The target is an ENTH domain-containing protein from Rotaria.

Target sequence: MSVNKNRSSTVYLNQLITNIPLRQKIADQNDRDKFEWNQWQSATKAINNVEVSPKEKHVRNLILGTFRLEGSRLFWSMMIRINIESHPVIGWKFCYIIHRLLRDGHKNVGLN

Starting antibody Fv, with heavy (HC) and light (LC) chains each numbered sequentially: VH: QVQLTESGPGLVAPSQSLSITCTVSGFSLTNFDVHWVRQPPGKGLEWLVVIQLLGGKYYNSALKSRLSISKDNSKSQVFLKMNSLQTDDTAMYYCARMFPLPYWGQGTTLTVSS VL: DIELTQSPATLSVTPGDSVSLSCRASQSVGQNLHWYQQKSHESPRLLIKYATSLMSGIPSRFSGSGSGTDFTLSINSVETEDFGMYFCQQDKSYVVTFGGGTKLEIK

This is the structural model for those sequences.
């Protein structure tokens, strides 16, 4: 697995986050619940026992989540609910996702 | 629409075993954890056990020797068993999906009495 | 297992009073601390998740604060519908625990 050190991926993700309407971001407590549900959907679809690589759309959504929360606390809350020790394929996908979050995610991912 | 419904025996004699079933709808057990929580009359909530989407199981350490949990994903059912019942096991028993959005069943009452 | 100690056990108040309920964890749970309300003969209802995030549909008079081991649920100007039991709950790791509860009752 090759690590891409391209800073433009981080800049692109930041631009996507900053385009979220401020009014929607501040005013809608339901949006926080929907965000967590959407993160959970991507986590369970990216980390499963099917022998294919995680779809990039789910990986990217998890990366975006670290920018919204400025860290990885939700990701770790989700991981304790997936028994990552249950199957080697699940373990491999978990390691792959962690690698991607450390490479492409918010700077605080390594501090959590 | 998400629902959880508990069903159990209602009344059980001491030393026997409890078996209760949680039937879920509006979500798949392959995608969410289900928890069991009990509440003795007039007392607080006591978490019992979780069965995770991929089958992982974690138990309240004080009750672990008496509890077992299983599920049938195709029937949307979670099964709780508790052995060696005593009168202080009398409680309301709930099943719940606690993450990411919380949904609780209405509960089923177990009375342990001679 | 992480023990949660709630205090006081009972609060007797008049509608309109403001109150604070305490939850202390035996070890750090970060922000993985949640607050439930339970009225007589009902299932618990989640009020606040992750210490401070108010659930949709919960009145703004409810607020949560704290992190680590010390947490507070505050109710500004208690209304008659607020009487009942309040529980804190942690899920920092695989095992879940609840506090013993605080009963909010009319004076």
């Amino acid at each position: 697995m090759s690590v891409n050190k391209n800073r433009s991926s981080t800049v692109y993700l930041n631009q996507l986050i900053t385009n979220i309407p401020l009014r929607q971001k501040i005013a809608d407590q339901n949006d926080r619940d929907k965000f967590e549900w959407n993160q959970w959907q991507s986590a369970t679809k990216a980390i499963n026992n099917v022998e294919v690589s995680p779809k990039e759309k789910h990986v990217r959504n998890l990366i975006l989540g670290t920018f919204r929360l400025e860290g990885s606390r939700l990701f770790w809350s989700m991981m304790i609910r997936i028994n990552i020790e249950s199957h080697p394929v699940i373990g491999w996908k978990f390691c792959y996702i962690i690698h991607r979050l450390l490479r492409d995610g918010h700077k605080n991912v390594g501090l959590n | 629409q998400v629902q959880l419904t508990e069903s159990g025996p209602g009344l059980v004699a001491p030393s026997q075993s409890l078996s209760i079933t949680c039937t879920v709808s509006g979500f798949s057990l392959t995608n969410f954890d289900v928890h069991w929580v009990r509440q003795p009359p007039g007392k607080g909530l006591e978490w019992l056990v979780v069965i995770q989407l991929l089958g992982g199981k974690y138990y309240n350490s004080a009750l672990k020797s008496r509890l077992s949990i299983s599920k049938d994903n195709s029937k949307s059912q979670v099964f709780l068993k508790m052995n060696s019942l005593q009168t202080d096991d009398t409680a309301m028993y709930y099943c719940a999906r606690m993450f990411p959005l919380p949904y609780w069943g209405q509960g089923t009452t177990l009375t342990v009495s001679s | 297992d992480i023990e949660l100690t709630q205090s006081p056990a009972t609060l007797s108040v008049t509608p309109g009073d403001s109150v604070s309920l305490s939850c202390r964890a035996s070890q750090s749970v970060g922000q993985n601390l949640h607050w439930y309300q339970q009225k007589s003969h009902e299932s618990p209802r989640l009020l606040i998740k992750y210490a401070t995030s108010l659930m949709s549909g919960i009145p703004s008079r409810f607020s949560g604060s704290g992190s680590g081991t010390d947490f507070t649920l505050s109710i500004n100007s208690v209304e008659t519908e607020d009487f009942g039991m309040y529980f804190c709950q942690q899920d920092k790791s695989y095992v879940v625990t609840f506090g013993g509860g605080t009963k909010l009752e009319i004076k």

All structures and binding outcomes here are computed predictions, untested by experiment.

## Candidate 1

HC L101 rests against target D33, and LC M55 grazes target Q29 and D33. What follows from changing L to R at HC position 101 and M to Q at LC position 55?

The pair is predicted to strengthen binding, and this candidate becomes the parent sequence, the basis for further changes. Both new residues only brush the same neighbors. Polar side chains may suit this polar patch, but neither change can be credited alone.

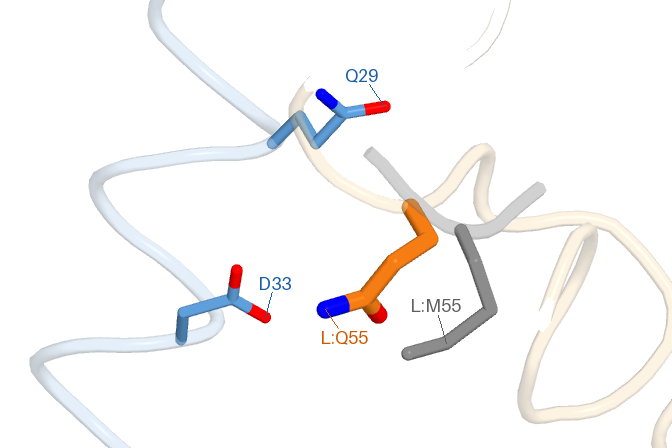
M to Q at LC position 55 beside target Q29 and D33, with the old side chain gray, the new orange and target residues blue. In every panel, a dashed line is a polar contact in that particular model; some don't hold up in repeat predictions, and the text doesn't count them.

## Candidate 2

HC P100 lies against target W37 and W40, and LC L54 against target Q29. How does P to S at HC position 100 fare alongside L to P at LC position 54?

It underperforms badly in silico and is dropped. No reliable binding arrangement emerges. Serine may lose the ring's fit against the tryptophans, or the new proline may distort its loop.

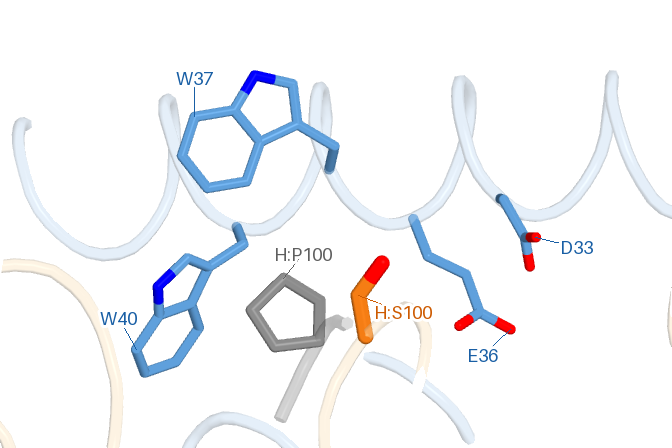
P to S at HC position 100, with target D33, E36, W37 and W40.

## Candidate 3

LC Q31 has no consistent contact with the target. Does Q to S at position 31 matter?

The change is predicted to be harmless, and the parent sequence stays. Serine also lacks a steady partner, which probably explains the result.

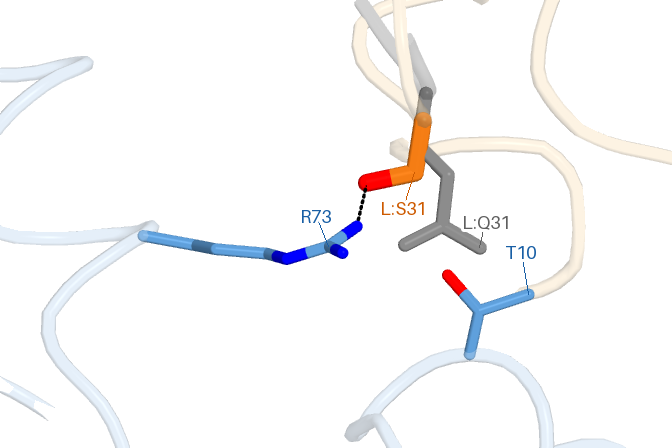
Q to S at LC position 31, with target T10 and R73.

## Candidate 4

HC R97 skims target W37, while HC F99 nestles among target W40, L74, M78 and R81. What about R to E at HC position 97 plus F to Q at HC position 99?

By the model, this candidate is far less likely to bind, so it is discarded. Its placement on the target is uncertain. Charge reversal, loss of the aromatic ring, or both could be responsible.

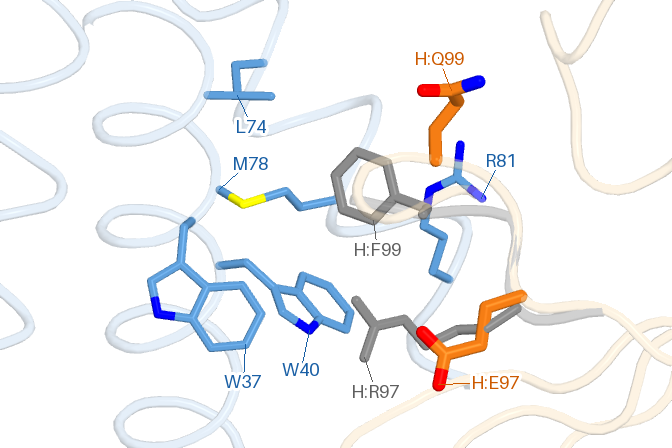
R to E at HC position 97 and F to Q at 99, overlaid on the parent pose with target W37, W40, L74, M78 and R81.

## Candidate 5

What happens with only F to N at HC position 99, replacing the ring that meets target W40, L74, M78 and R81?

Binding is predicted to weaken sharply, and the parent sequence keeps phenylalanine. No dependable complex is found. Small, polar asparagine probably cannot fill this largely hydrophobic pocket.

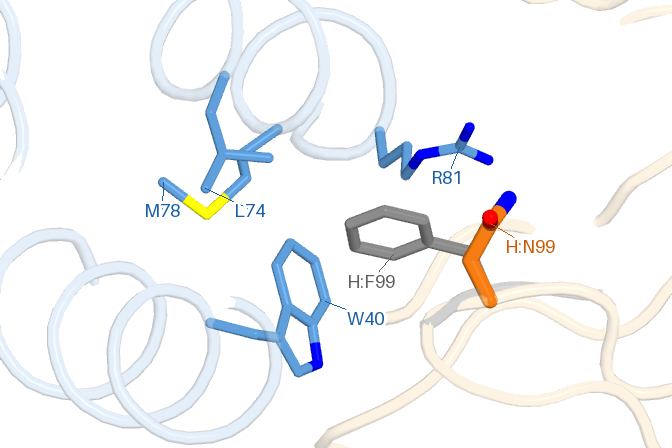
F to N at HC position 99, overlaid on the parent pose with target W40, L74, M78 and R81.

## Candidate 6

HC D33 contacts target R81, and LC Y50 lies along target R32 and E36. What comes of D to Y at HC position 33 with Y to N at LC position 50?

The combination is predicted to be very harmful and is rejected. Its contacts cannot be assigned reliably. Crowding near target R81 and loss of the LC ring are both plausible causes.

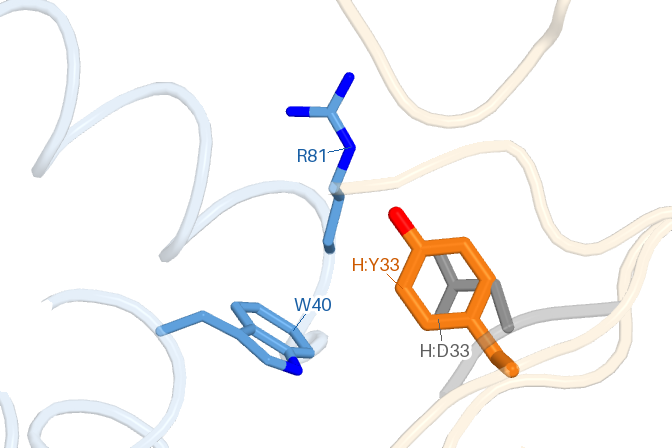
D to Y at HC position 33, with target W40 and R81.

## Candidate 7

LC Y94, in CDR-L3, leans on target I80. What does Y to P at position 94 do?

This candidate outperforms the parent sequence in silico and replaces it. Proline keeps the contact with target I80, while LC Y50 now meets target R73 and hydrogen-bonds to target S77. A stiffer loop may seat the light chain more favorably.

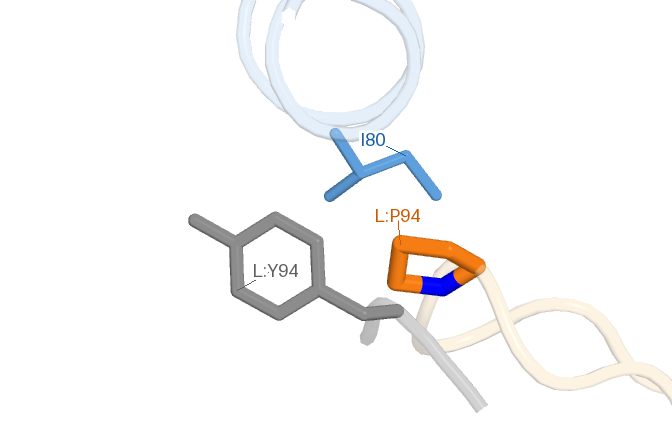
Y to P at LC position 94, beside target I80.

## Candidate 8

LC K92 just reaches target I80. How does K to A at position 92 compare?

It performs about equally in silico and is not adopted. Alanine makes the same glancing contact, suggesting that lysine's length and charge contribute little.

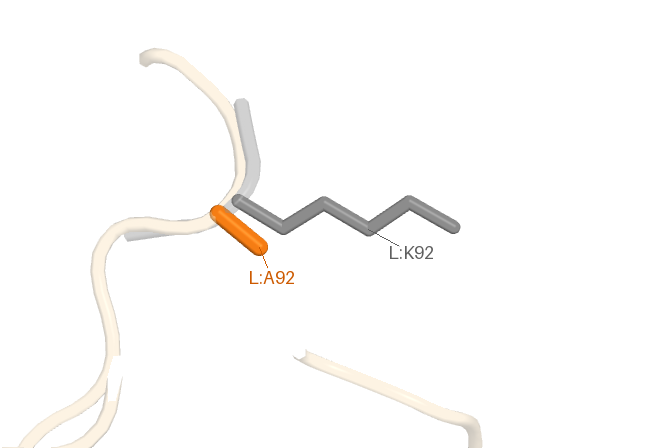
K to A at LC position 92, with no target residue near enough to draw.

## Candidate 9

LC L54, in CDR-L2, sits against target Q29. What is the effect of L to W at position 54?

Predicted binding hardly moves, so leucine stays. Tryptophan spreads across target L22, K25, I26 and Q29, and its backbone hydrogen-bonds to that glutamine. Losses elsewhere, including the contact of HC F99 with target L74 and the bond from LC Y50 to target S77, may cancel the gain.

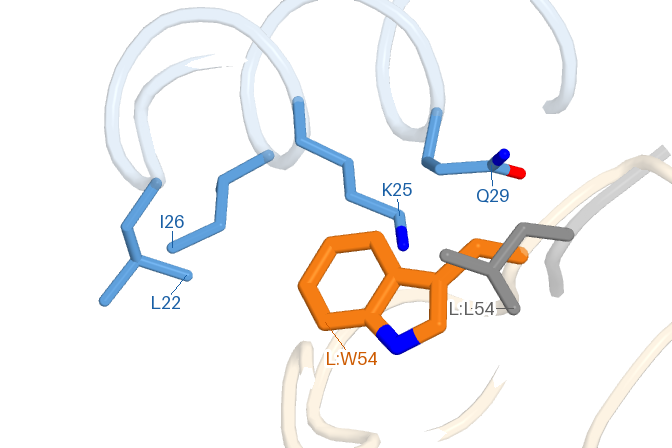
L to W at LC position 54, with target L22, K25, I26 and Q29.

## Candidate 10

HC D33 now only grazes target R81. What results from D to I at position 33?

The model finds it about as likely to bind, leaving the parent sequence in place. Isoleucine presses against target R81, and HC L53 and L54 gain backbone hydrogen bonds to target R81 and I82. LC Y50 loses its hold on target R73 and S77, perhaps offsetting this.

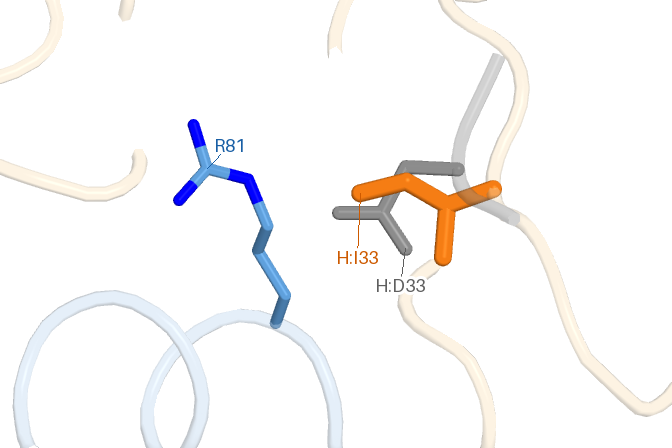
D to I at HC position 33, beside target R81.

## Candidate 11

Given that same faint contact with target R81, how does D to N at HC position 33 fare?

The change is predicted to be helpful and enters the parent sequence. Asparagine hydrogen-bonds to the backbone of target R81, and HC Q52 to that of target N83. HC R101 settles against target D33 and W37, although LC K49 loses its salt bridge to target D33.

Since isoleucine brings no gain, removing the charge seems insufficient. The advantage may lie in the amide, which can donate a hydrogen bond as the aspartate and isoleucine side chains cannot.

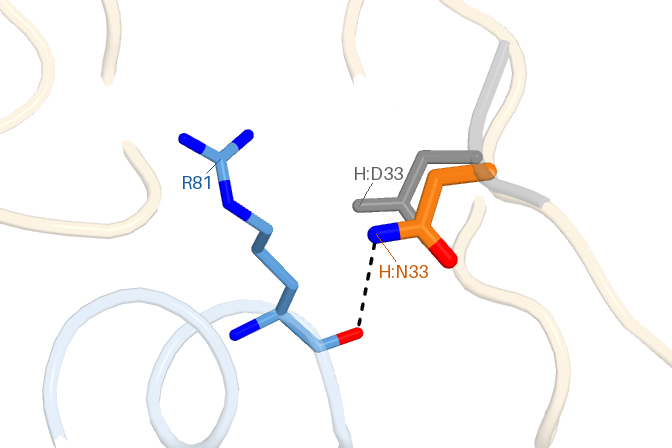
D to N at HC position 33, beside target R81.

## Candidate 12

HC L54, in CDR-H2, touches target I90. Does L to Y at position 54 make a difference?

The prediction is neutral, and the change is not kept. Tyrosine also reaches target N48, N49 and I82, but HC L53 parts from target T44. The wider reach may simply be a trade.

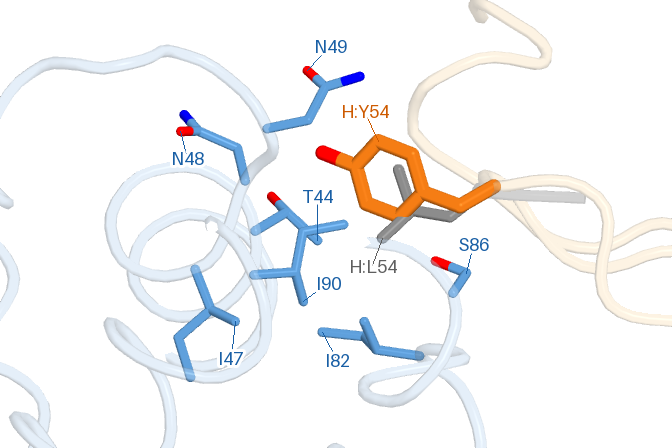
L to Y at HC position 54, with the old binder overlaid on the new pose near target N48, N49, I82 and I90.

## Candidate 13

HC F99 is surrounded by target E36, W40, L74, M78 and R81. What follows from F to Y at position 99?

Tyrosine is predicted to be harmless but no better, so phenylalanine remains. The new residue hydrogen-bonds to target E36 and stays against W40 and R81, while leaving L74 and M78. The ring probably preserves the main fit, with a polar bond compensating for lost hydrophobic contact.

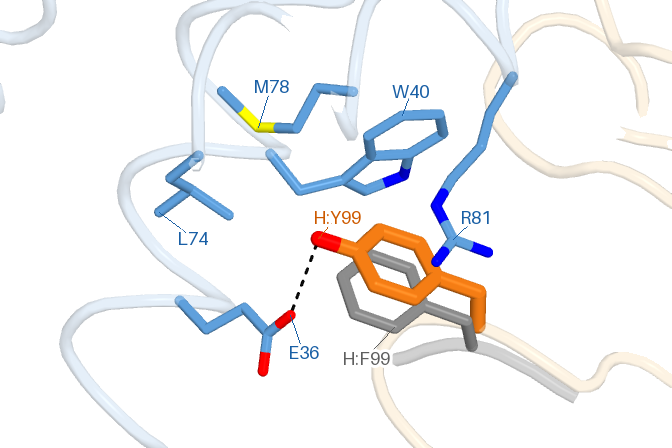
F to Y at HC position 99, with the old binder overlaid on the new pose among target E36, W40, L74, M78 and R81.

## Candidate 14

LC S56 hydrogen-bonds to target N30. What does S to D at position 56 bring?

The candidate roughly matches the parent sequence in silico and is set aside. Aspartate merely brushes target Q29 and N30, and LC Y50 loses its bond to target S77. The contacts do not explain why these losses cost so little.

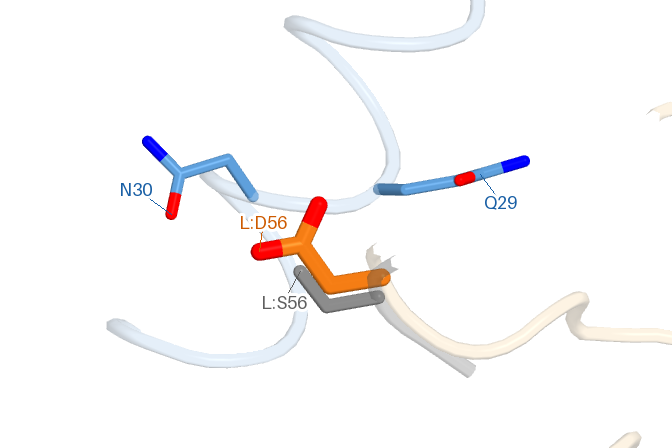
S to D at LC position 56, with the old binder overlaid on the new pose beside target Q29 and N30.

## Candidate 15

HC L53 lies against target W40, T44 and I82, and HC F99 fills the pocket between target W40 and R81. How do L to P at HC position 53 and F to M at HC position 99 fare together?

They are predicted to weaken binding greatly, and neither is retained. The model cannot place the antibody with confidence. Proline may bend CDR-H2, or flexible methionine may be a poor substitute for a flat ring.

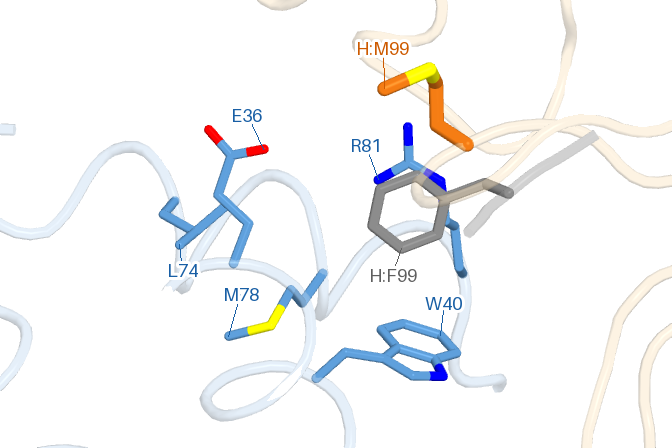
F to M at HC position 99, with target E36, W40, L74, M78 and R81.

## Candidate 16

With HC L53 still against target W40, T44 and I82, what does L to I at position 53 do?

Binding is about equally likely by the model, and the parent sequence stands. Isoleucine keeps target W40 and T44 but loses I82, so a similar hydrophobic side chain appears sufficient.

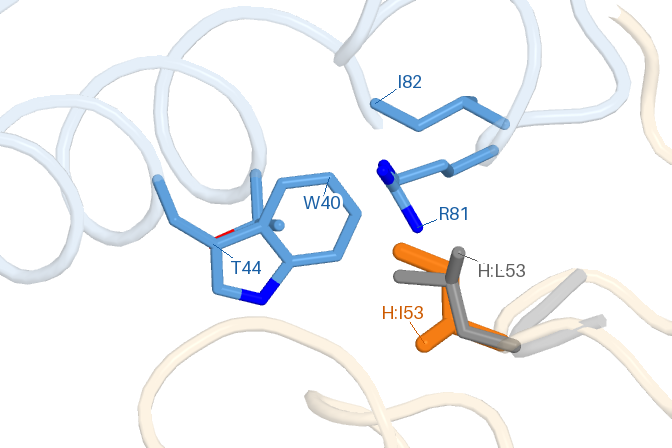
L to I at HC position 53, with target W40, T44, R81 and I82.

## What the predictions favor

Candidate 11 is the best overall and far outperforms the starting antibody in silico. It carries D to N at HC position 33, L to R at HC position 101, M to Q at LC position 55 and Y to P at LC position 94.

Final sequence: VH: QVQLTESGPGLVAPSQSLSITCTVSGFSLTNFNVHWVRQPPGKGLEWLVVIQLLGGKYYNSALKSRLSISKDNSKSQVFLKMNSLQTDDTAMYYCARMFPRPYWGQGTTLTVSS VL: DIELTQSPATLSVTPGDSVSLSCRASQSVGQNLHWYQQKSHESPRLLIKYATSLQSGIPSRFSGSGSGTDFTLSINSVETEDFGMYFCQQDKSPVVTFGGGTKLEIK

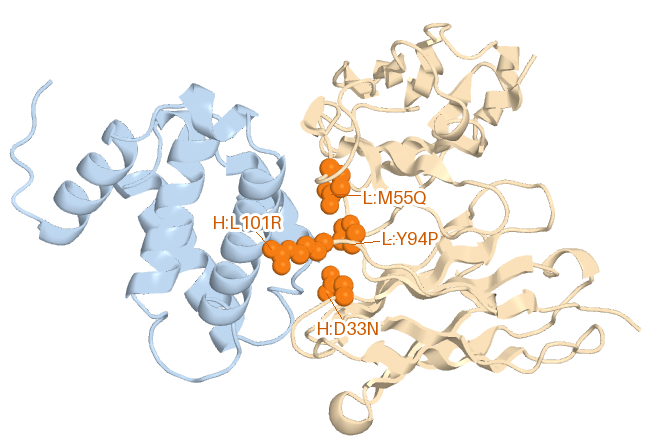
The final complex, with the target pale blue, the binder pale orange and side chains that differ from the start as orange spheres.

The modelled interface centers on target W40 and R81. The predictions favor an aromatic ring between them at HC position 99, with HC F32, HC P100 and leucine or isoleucine at HC position 53 also covering W40. Around target I80 and R81, they favor an amide at HC position 33 and proline at LC position 94, alongside the salt bridge from LC D91. Positive side chains, HC R101 and LC K49, pair with the acidic target residues D33 and E36.

Larger rings at position 54 of either chain add contacts without predicted benefit. The clearest thing to avoid is a small polar residue at HC position 99. The other large predicted losses come from paired changes, so they argue more tentatively against replacing HC R97, HC P100 or LC Y50, putting tyrosine at HC position 33 or methionine at HC position 99, and introducing proline at HC position 53 or LC position 54.